Interviewer: The target is a DUF3168 domain-containing protein from an unclassified Streptomyces.

Target sequence: MPLTRANHDLVSVAWLKKVTGLTTVSTTVPEDSGSWWSTGLLQPAVIKGETNRYYQLRSCIVVVHCWAARQDVTSQRPPWGQANELAENVAAACYNPSLFQADSLSLGVPGAPSVRVLQAALIEDPMRAPNDDAHMAHYTTTVQLWWVEKS

Starting binder sequence: SKEEVVEMVREALGTKEPPVNSAVIQENNFALVIMANKEGKLSVVLFDIKTRKVLEKGLDLDVDKFLDAYDKLLKEFIKLVNQ

A model of the two together, with the target as the first chain:
């Protein structure tokens, strides 16, 4: 069955791709860094949604995990600067109102409505997170998104 | 705070019920405020925080009309904050 309402995860992914220009945006992290090491990876994780019972304006709070990796897994120094830059770019998008102008976002799934993200607000500044291993750097930033659906 | 701006707008409009959801874009002395009510209608308000006056508004609109008003008021907001 096609979707009748926009999904938080789809909206978060579409928004991140739009405001950063990255295609390496996924709700999961691929098993190895081979597909994303050169650009880094953005991983939205929605932690709070809103009911849409009463109206067309929807929102969610999303933690954006920003991952960077060295191509060579034997490197002893994770690329923290790259992960930080990814997180800072996401945070900066919340303060650029021209990014909210006129663009409907396709969610990339048949039957899903287009959305207009009307506002993004920075909830938590970029922060360094613990590494999962020695060759990957991990930052987070938390944003809140508001959108309407447009068919 | 964003809650304070929404309350200022409600006072200026004379609305009694709080919105069920709201968003605020604020820069300098200006805010672009979005509100949704229980009936699912959408409002957008261009607000001068310093004078506490509504500069322009589109109230209680269906999505299509709301987006027209939002696009207009966002452009005006950008002009105001870039002066």
């Amino acid at each position: 069955m096609p979707l009748t309402r926009a999904n938080h995860d789809l909206v978060s992914v579409a928004w991140l791709k739009k405001v950063t220009g990255l295609t390496t945006v996924s709700t999961t992290v691929p098993e190895d860094s081979g597909s994303w090491w050169s650009t880094g990876l953005l991983q939205p994780a929605v932690i709070k949604g809103e009911t849409n019972r009463y109206y067309q304006l929807r929102s969610c709070i999303v933690v954006v995990h920003c991952w960077a990796a060295r191509q060579d897994v034997t490197s002893q120094r994770p690329p923290w600067g790259q992960a930080n830059e990814l997180a800072e770019n996401v945070a900066a998008a919340c303060y650029n109102p021209s990014l909210f102008q006129a663009d409907s976002l396709s969610l990339g799934v048949p039957g899903a409505p287009s959305v207009r993200v009307l506002q993004a607000a920075l909830i938590e500044d970029p922060m360094r997170a613990p590494n999962d291993d020695a060759h990957m750097a991990h930052y987070t930033t938390t944003v809140q998104l508001w959108w309407v659906e447009k068919s | 705070s964003k809650e304070e701006v929404v309350e200022m707008v409600r006072e200026a409009l004379g609305t009694k019920e709080p919105p069920v959801n709201s968003a605020v874009i604020q820069e300098n002395n200006f805010a672009l405020v979005i509100m949704a009510n229980k009936e699912g209608k959408l409002s957008v308000v261009l607000f001068d925080i310093k004078t506490r006056k509504v500069l322009e508004k589109g109230l209680d609109l269906d999505v299509d009309k709301f987006l027209d008003a939002y696009d207009k008021l966002l452009k005006e907001f950008i002009k105001l904050v870039n002066q």

Designer: All structures and binding effects here are computed estimates, and none has been tested experimentally.

Interviewer: What does R10K+V20T+V81I do to the binder?

Designer: Predicted affinity is higher, and this mutant becomes the baseline. On the binder's first strand, Thr20 rests against target Tyr55 as valine did. Ile81, on the second helix, just reaches target Pro97, while position 10, on the first helix, stays out of the interface. Binder Leu32 also gains a backbone hydrogen bond to target Gln119. No single swap can take the credit.

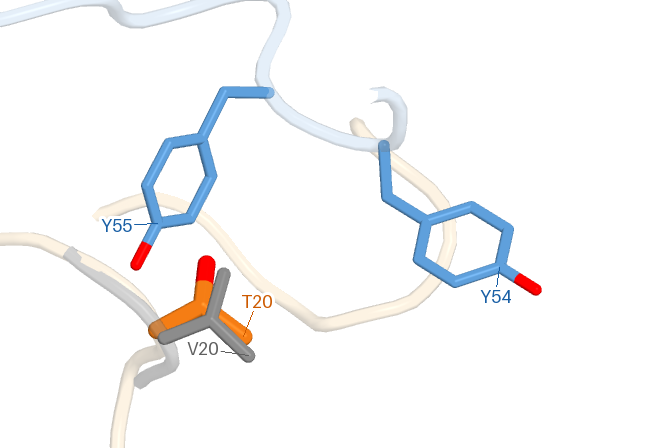
V20T beside target Tyr54 and Tyr55, with the old side chain gray, the new one orange and target residues blue. Here and below, any dashes link polar atoms that lie close in one sampled model; the text counts only contacts that most of the models share.

Interviewer: How about I34L+G40M?

Designer: It ranks far worse, so the baseline stays. On the binder's second strand, Ile34 touches target Leu57, Leu118 and Gln119, but leucine keeps only Leu118. Met40, on the third strand, leans against target Gln56, which glycine only grazed. Binder Leu32 loses its new backbone bond, suggesting that the sheet sits less snugly in this mutant.

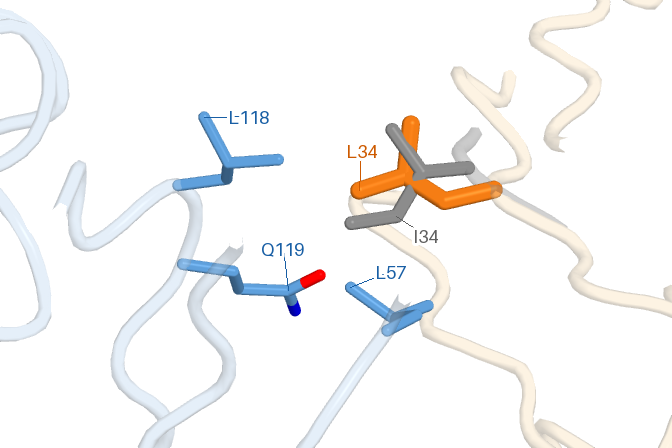
I34L with target Leu57, Leu118 and Gln119.

Interviewer: And L32Y+L42A+F66I+K75E?

Designer: The set is predicted to be very damaging, and no reliable complex emerges. In the baseline, binder Leu42 on the third strand meets target Gln56 and Leu57, and Phe66 on the second helix covers target Leu118. Shrinking both could hollow out the hydrophobic contact, though the swaps at Leu32 and helical Lys75 may also contribute.

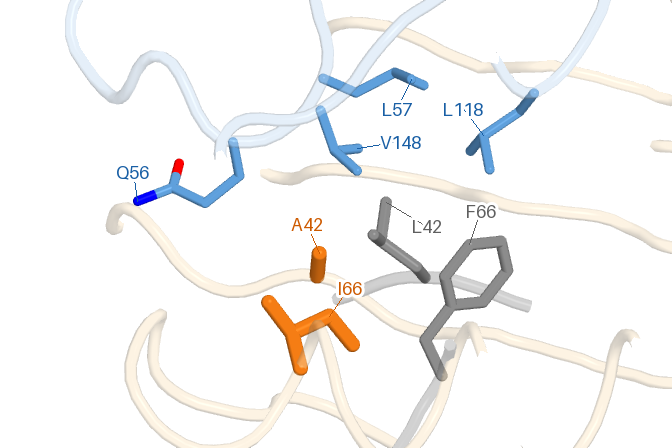
L42A and F66I with target Gln56, Leu57, Leu118 and Val148.

Interviewer: What happens with E27I+E39D?

Designer: Predicted affinity increases, and both swaps join the baseline. Glu27, on the binder's first strand, had no lasting contact, whereas isoleucine settles against target Pro97, whose ring suits a nonpolar partner. Binder Ile25 adds a backbone hydrogen bond to target Gln119. Loop position 39 stays clear of the target, so Ile27 is the likelier contributor, though it isn't isolated.

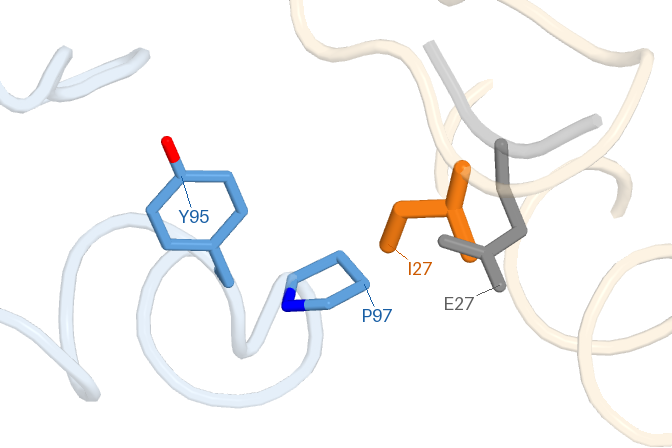
E27I near target Tyr95 and Pro97.

Interviewer: What about T20P+I27R+F77Y+I81V?

Designer: Predicted affinity is much lower, and the baseline stands. Binder Arg27 and Val81 give up target Pro97, although Tyr77 on the second helix still touches it. Pro20 leaves target Tyr55, and neighboring binder Asn21 loses its hydrogen bonds to target Glu50, Ser59 and Trp146. Proline has no backbone NH and may distort this strand.

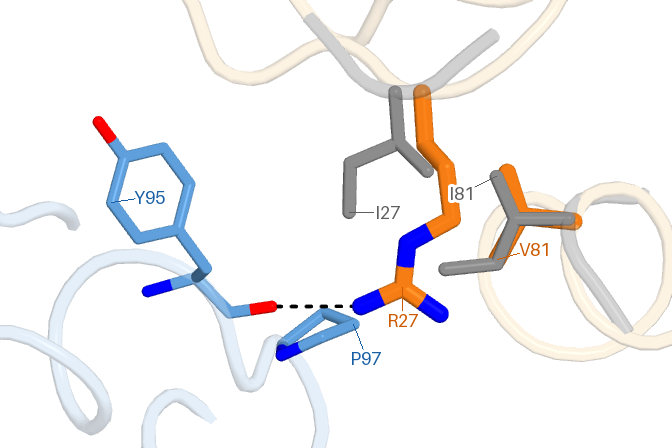
I27R and I81V near target Tyr95 and Pro97.

Interviewer: How does K2R+A23V+Y70V fare?

Designer: It is computed to be strongly unfavorable. Tyr70, on the binder's second helix, lies against target Arg116 and Leu118 and hydrogen-bonds to the Leu118 backbone. Valine is short, lacks the hydroxyl and only brushes Arg116. On the first strand, Val23 keeps alanine's partners, target Gln119 and Trp146, but binder Ile25 and Leu32 lose their backbone bonds. Position 2 merely gives up a glancing touch on Trp146.

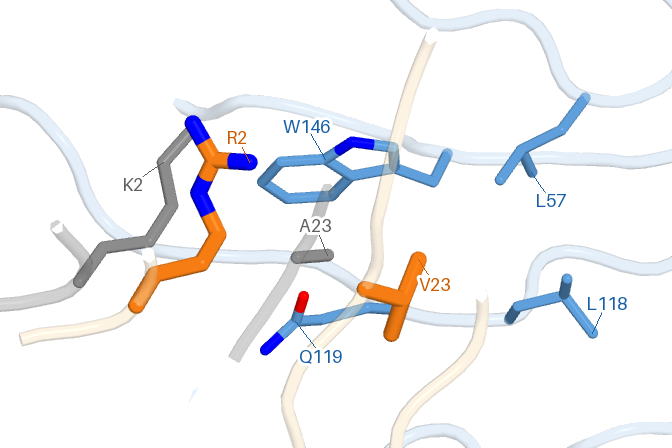
A23V and K2R with target Leu57, Leu118, Gln119 and Trp146.

Interviewer: And N21Q+V63N+L67M+L74Y?

Designer: That mutant ranks far worse. Binder Gln21 has the same amide as asparagine on a longer arm, and it trades the bonds to target Glu50, Ser59 and Trp146 for contact with Asn52. I infer that reach matters here. Along the binder's second helix, Asn63 loosens from target Gln56 and Val148, Met67 exchanges Val148 for Leu118, and Tyr74 bonds to the Pro97 backbone but leaves Gln101.

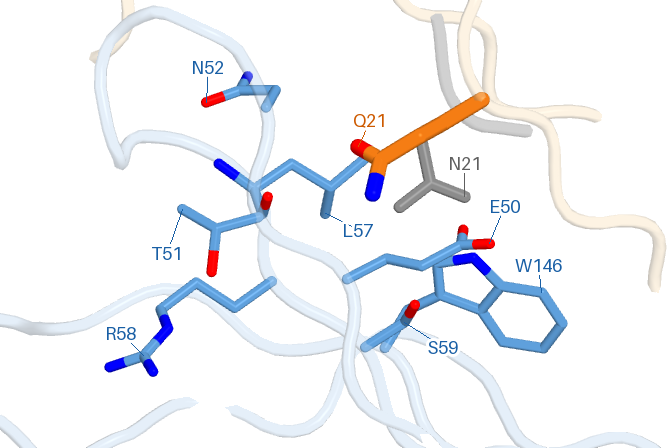
N21Q with target Glu50, Asn52, Ser59 and Trp146.

Interviewer: What comes of A36K+L42F?

Designer: Predicted affinity decreases sharply. Lys36, on the binder's second strand, forms a salt bridge with target Glu50 but gives up alanine's contact with Leu57, which Phe42 now presses against. Binder Asn21 and Ser22 both lose hydrogen bonds to target Trp146. The larger side chains may crowd the first strand out of place, at a cost the salt bridge doesn't repay.

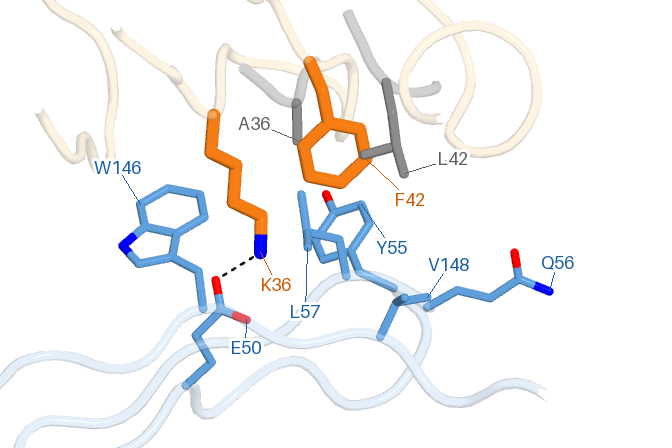
A36K and L42F with target Glu50, Leu57 and Trp146.

Interviewer: How about N21F+S22W+F77M+I78T?

Designer: The combination is predicted to be highly damaging, and the binder shifts position. Phe21 touches target Glu50, Asn52 and Leu57 but cannot replace the amide's hydrogen bonds, and Trp22 loses serine's backbone bond to target Trp146. On the second helix, Met77 and Thr78 both let go of target Pro97, so separate parts of the interface loosen together.

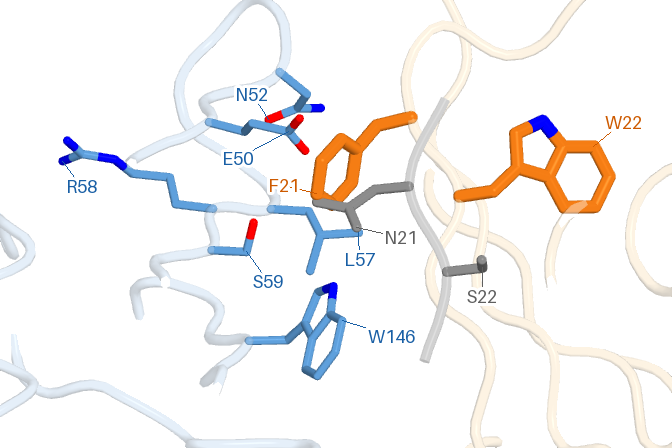
N21F and S22W with target Glu50, Asn52, Leu57 and Trp146.

Interviewer: What about N21Y+L32I+F66W+L67Q?

Designer: It ranks far worse, with no trustworthy binding arrangement to inspect. The swaps remove the binder's Asn21 amide, enlarge the ring facing target Leu118, and put polar glutamine where Leu67 met target Arg116 and Val148. They also add branching near the backbone at position 32. Any of these could be responsible.

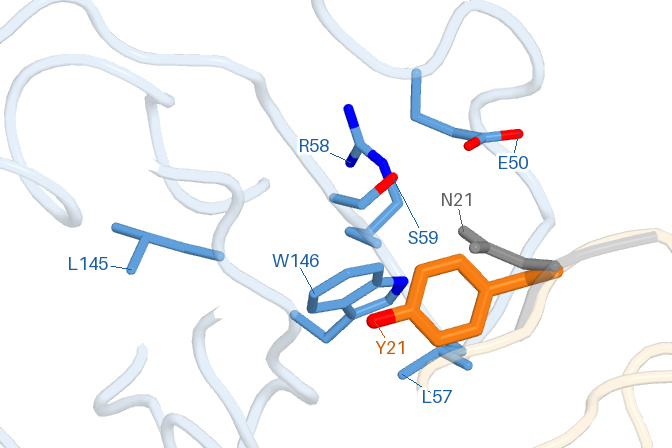
N21Y, laid onto the baseline's pose, with target Glu50, Leu57, Ser59 and Trp146.

Interviewer: And T20I+N21W+I34Q+L74F?

Designer: Predicted affinity is far lower, and the binder moves. Trp21 spreads over target Leu57, Leu118, Gln119 and Trp146, and Gln34 bonds to the Leu118 backbone. However, Ile20 leaves target Tyr55, Phe74 only skims Gln101, and binder Ser22 and Val24 lose their backbone bonds. The new contacts seem a poor substitute for the original strand pairing.

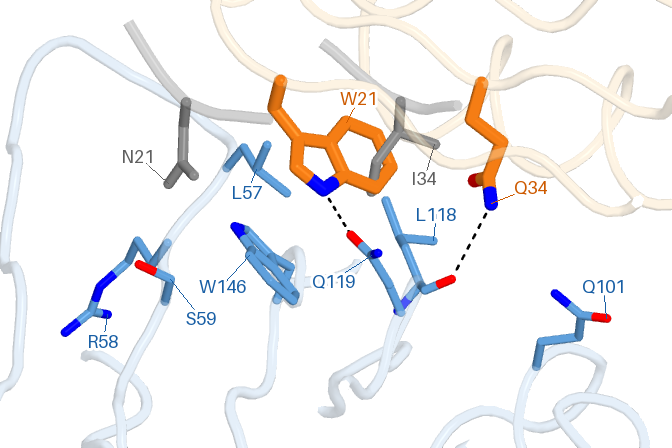
N21W and I34Q with target Leu57, Leu118, Gln119 and Trp146.

Interviewer: What does V9I+N82K do?

Designer: It is predicted to be tolerated, ranking about level with the baseline, which stays unchanged. Position 9 is on the binder's first helix and position 82 on the second. Neither engages the target before or after, which fits the neutral result.

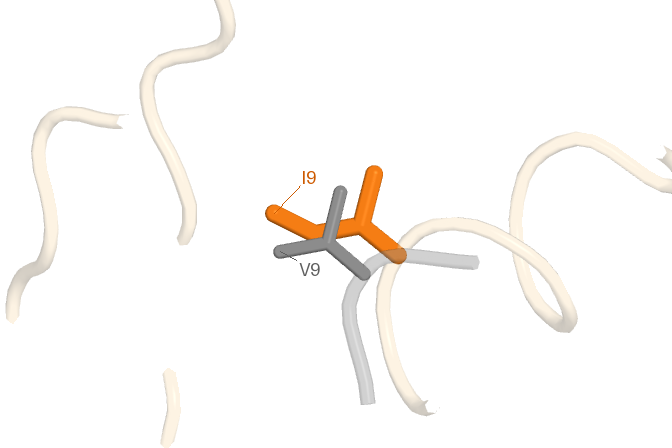
V9I, with no target residue close enough to be drawn.

Interviewer: How does S22V+A23D+D71V come out?

Designer: It is computed to be very unfavorable. Binder Asp23 hydrogen-bonds to target Gln119, but Val22 loses the backbone bond to Trp146, and Asn21 loses its hydrogen bonds too. On the second helix, valine cannot replace the salt bridge between binder Asp71 and target Arg116. Both losses are plausible causes.

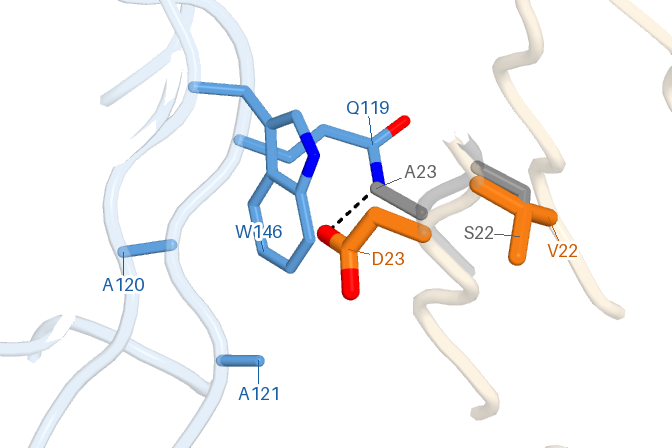
A23D and S22V with target Gln119 and Trp146.

Interviewer: What about A36M+G40E+L74W?

Designer: Predicted affinity decreases steeply. Binder Met36 spans target Tyr55, Gln56 and Leu57, and Glu40 reaches Tyr55. Trp74, however, loses leucine's contact with target Phe100, while binder Tyr70 parts from Arg116 and Phe77 from Pro97. The bulky ring may unseat the helix, but its effect can't be separated from the others.

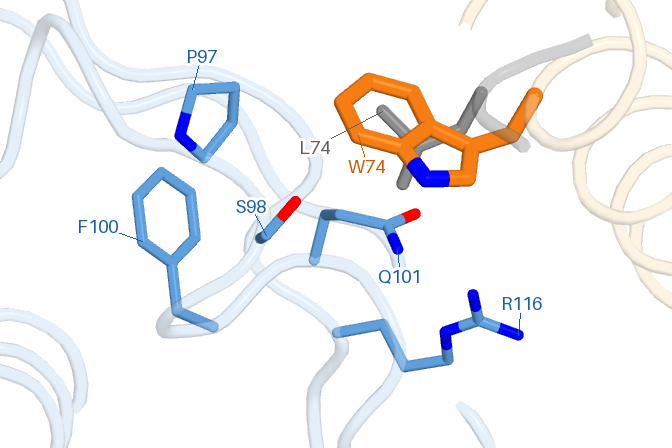
L74W with target Pro97, Phe100, Gln101 and Arg116.

Interviewer: And V24A+I34M+Y70D+I78V?

Designer: This ranks far worse and yields no dependable complex. Aspartate removes the binder's Tyr70 ring and puts a charge near hydrophobic target Leu118, whose other neighbor, binder Ile34, also changes. Val24, which pairs with target Gln119, and Ile78, which meets Pro97 and Gln101, both shrink. The cause remains uncertain.

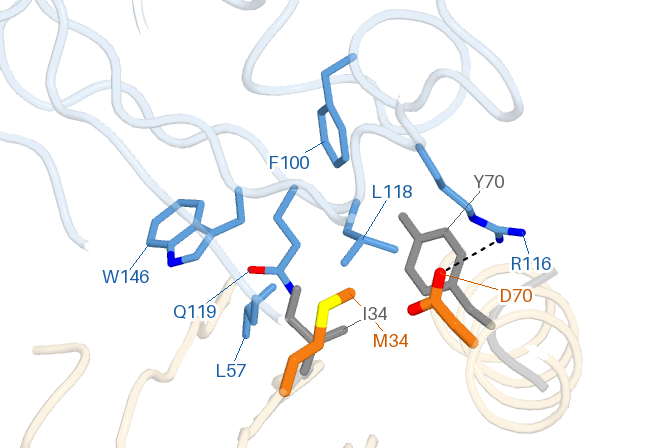
I34M and Y70D with target Leu57, Arg116 and Leu118.

Interviewer: What happens with P18E+I34L+G40M+K75S?

Designer: It is predicted to be advantageous, and the baseline takes all these swaps. Binder Leu34 exchanges target Leu57 for Gln119 while keeping Leu118. Met40 and Leu42 lie against target Gln56, and Asn21 gains a bond to the Leu57 backbone. Loop residue Glu18 makes no lasting contact, and Ser75 only grazes target Gln101.

I34L+G40M ranked far worse on the earlier baseline, so context matters. Removing the loop proline might let the first strand settle, but K75S and the inherited E27I+E39D also differ, and the contacts don't resolve it.

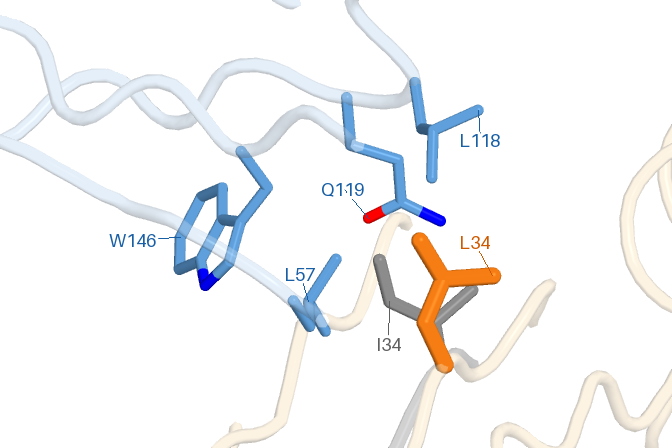
I34L with target Leu57, Leu118, Gln119 and Trp146.

Interviewer: How about S22G+A23Q+L42Y+F66L?

Designer: Against the new baseline, predicted affinity is much lower. Binder Gly22 loses the backbone bond to target Trp146, perhaps because glycine makes the strand too flexible. Gln23 leaves target Gln119, Tyr42 leaves Gln56, and Leu66 only brushes Leu118, where phenylalanine sat firmly. Binder Thr20 and Asn21 also slip from target Tyr55 and Leu57.

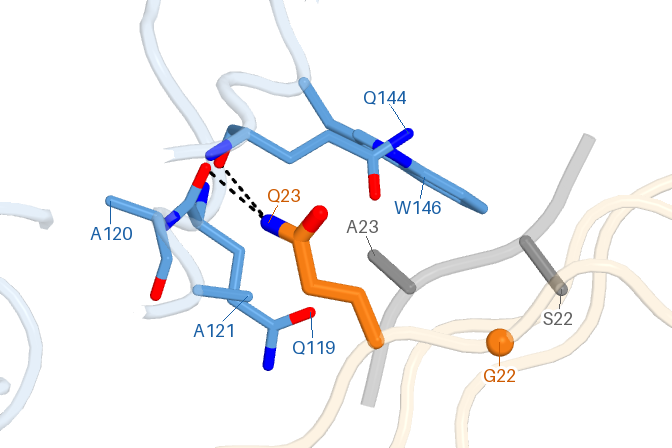
A23Q and S22G with target Gln119 and Trp146.

Interviewer: And L34I+L74Y?

Designer: It ranks far worse, so the baseline holds. Binder Ile34 regains target Leu57, and Tyr74 keeps leucine's partners while bonding to the backbone of target Pro97 and Ser98. Yet binder Ile25 loses its backbone bond, Tyr70 leaves target Arg116, and Phe77 leaves Pro97. Since isoleucine served at 34 in earlier baselines, I suspect the larger ring at 74, though no mutant isolates it.

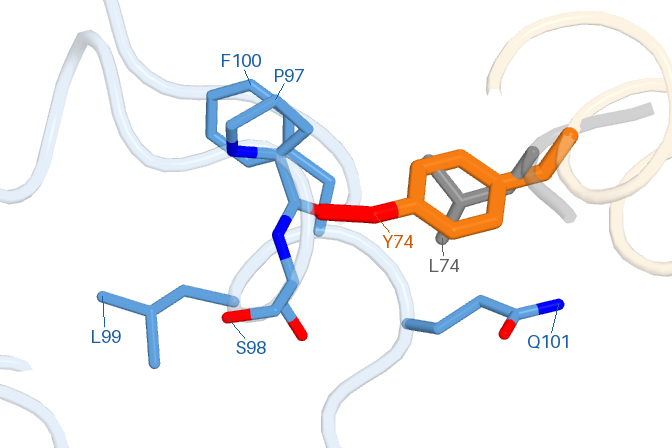
L74Y with target Pro97, Ser98, Phe100 and Gln101.

Interviewer: Which design comes out best overall?

Designer: The one carrying R10K+P18E+V20T+E27I+I34L+E39D+G40M+K75S+V81I. It ranks far better than the start, and its interface is modeled with confidence.

Final binder sequence: SKEEVVEMVKEALGTKEEPTNSAVIQINNFALVLMANKDMKLSVVLFDIKTRKVLEKGLDLDVDKFLDAYDKLLSEFIKLINQ

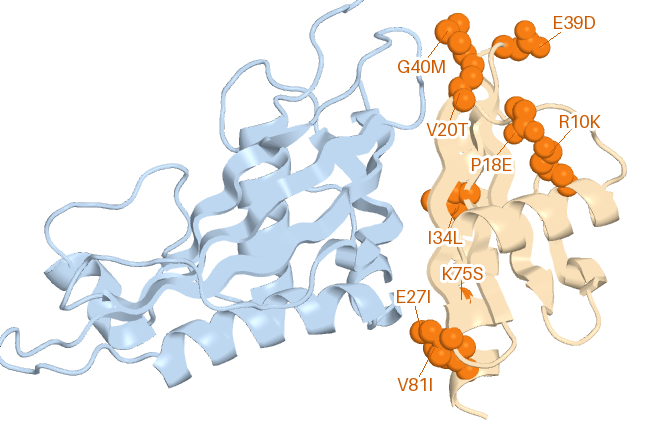
The whole final complex, with the target pale blue, the binder pale orange and side chains that differ from the start as orange spheres.

Interviewer: What does this target want from a binder?

Designer: The predictions favor backbone pairing, with binder Ser22 bonding to target Trp146, and Val24, Ile25 and Leu32 to target Gln119. They favor small residues at binder positions 22, 23 and 36, and the short amide of Asn21, which reaches target Ser59, Trp146 and the Leu57 backbone.

Around that pairing, they favor fitted, largely nonpolar side chains. Binder Leu34, Phe66 and Tyr70 cover target Leu118, with the tyrosine also bonding to its backbone. Binder Ala36, Met40, Leu42 and Val63 line target Gln56 and Leu57, and Leu67 meets target Val148. Binder Ile27, Leu74, Phe77, Ile78 and Ile81 gather around target Pro97, while Asp71 supplies a negative charge for target Arg116.

Mutants with longer or aromatic residues at binder position 21, rings at 74, or smaller residues at 66 or 70 all rank far worse, though always alongside other swaps. Above all, the predictions favor avoiding extra bulk or new polar contacts that come at the expense of the strand pairing.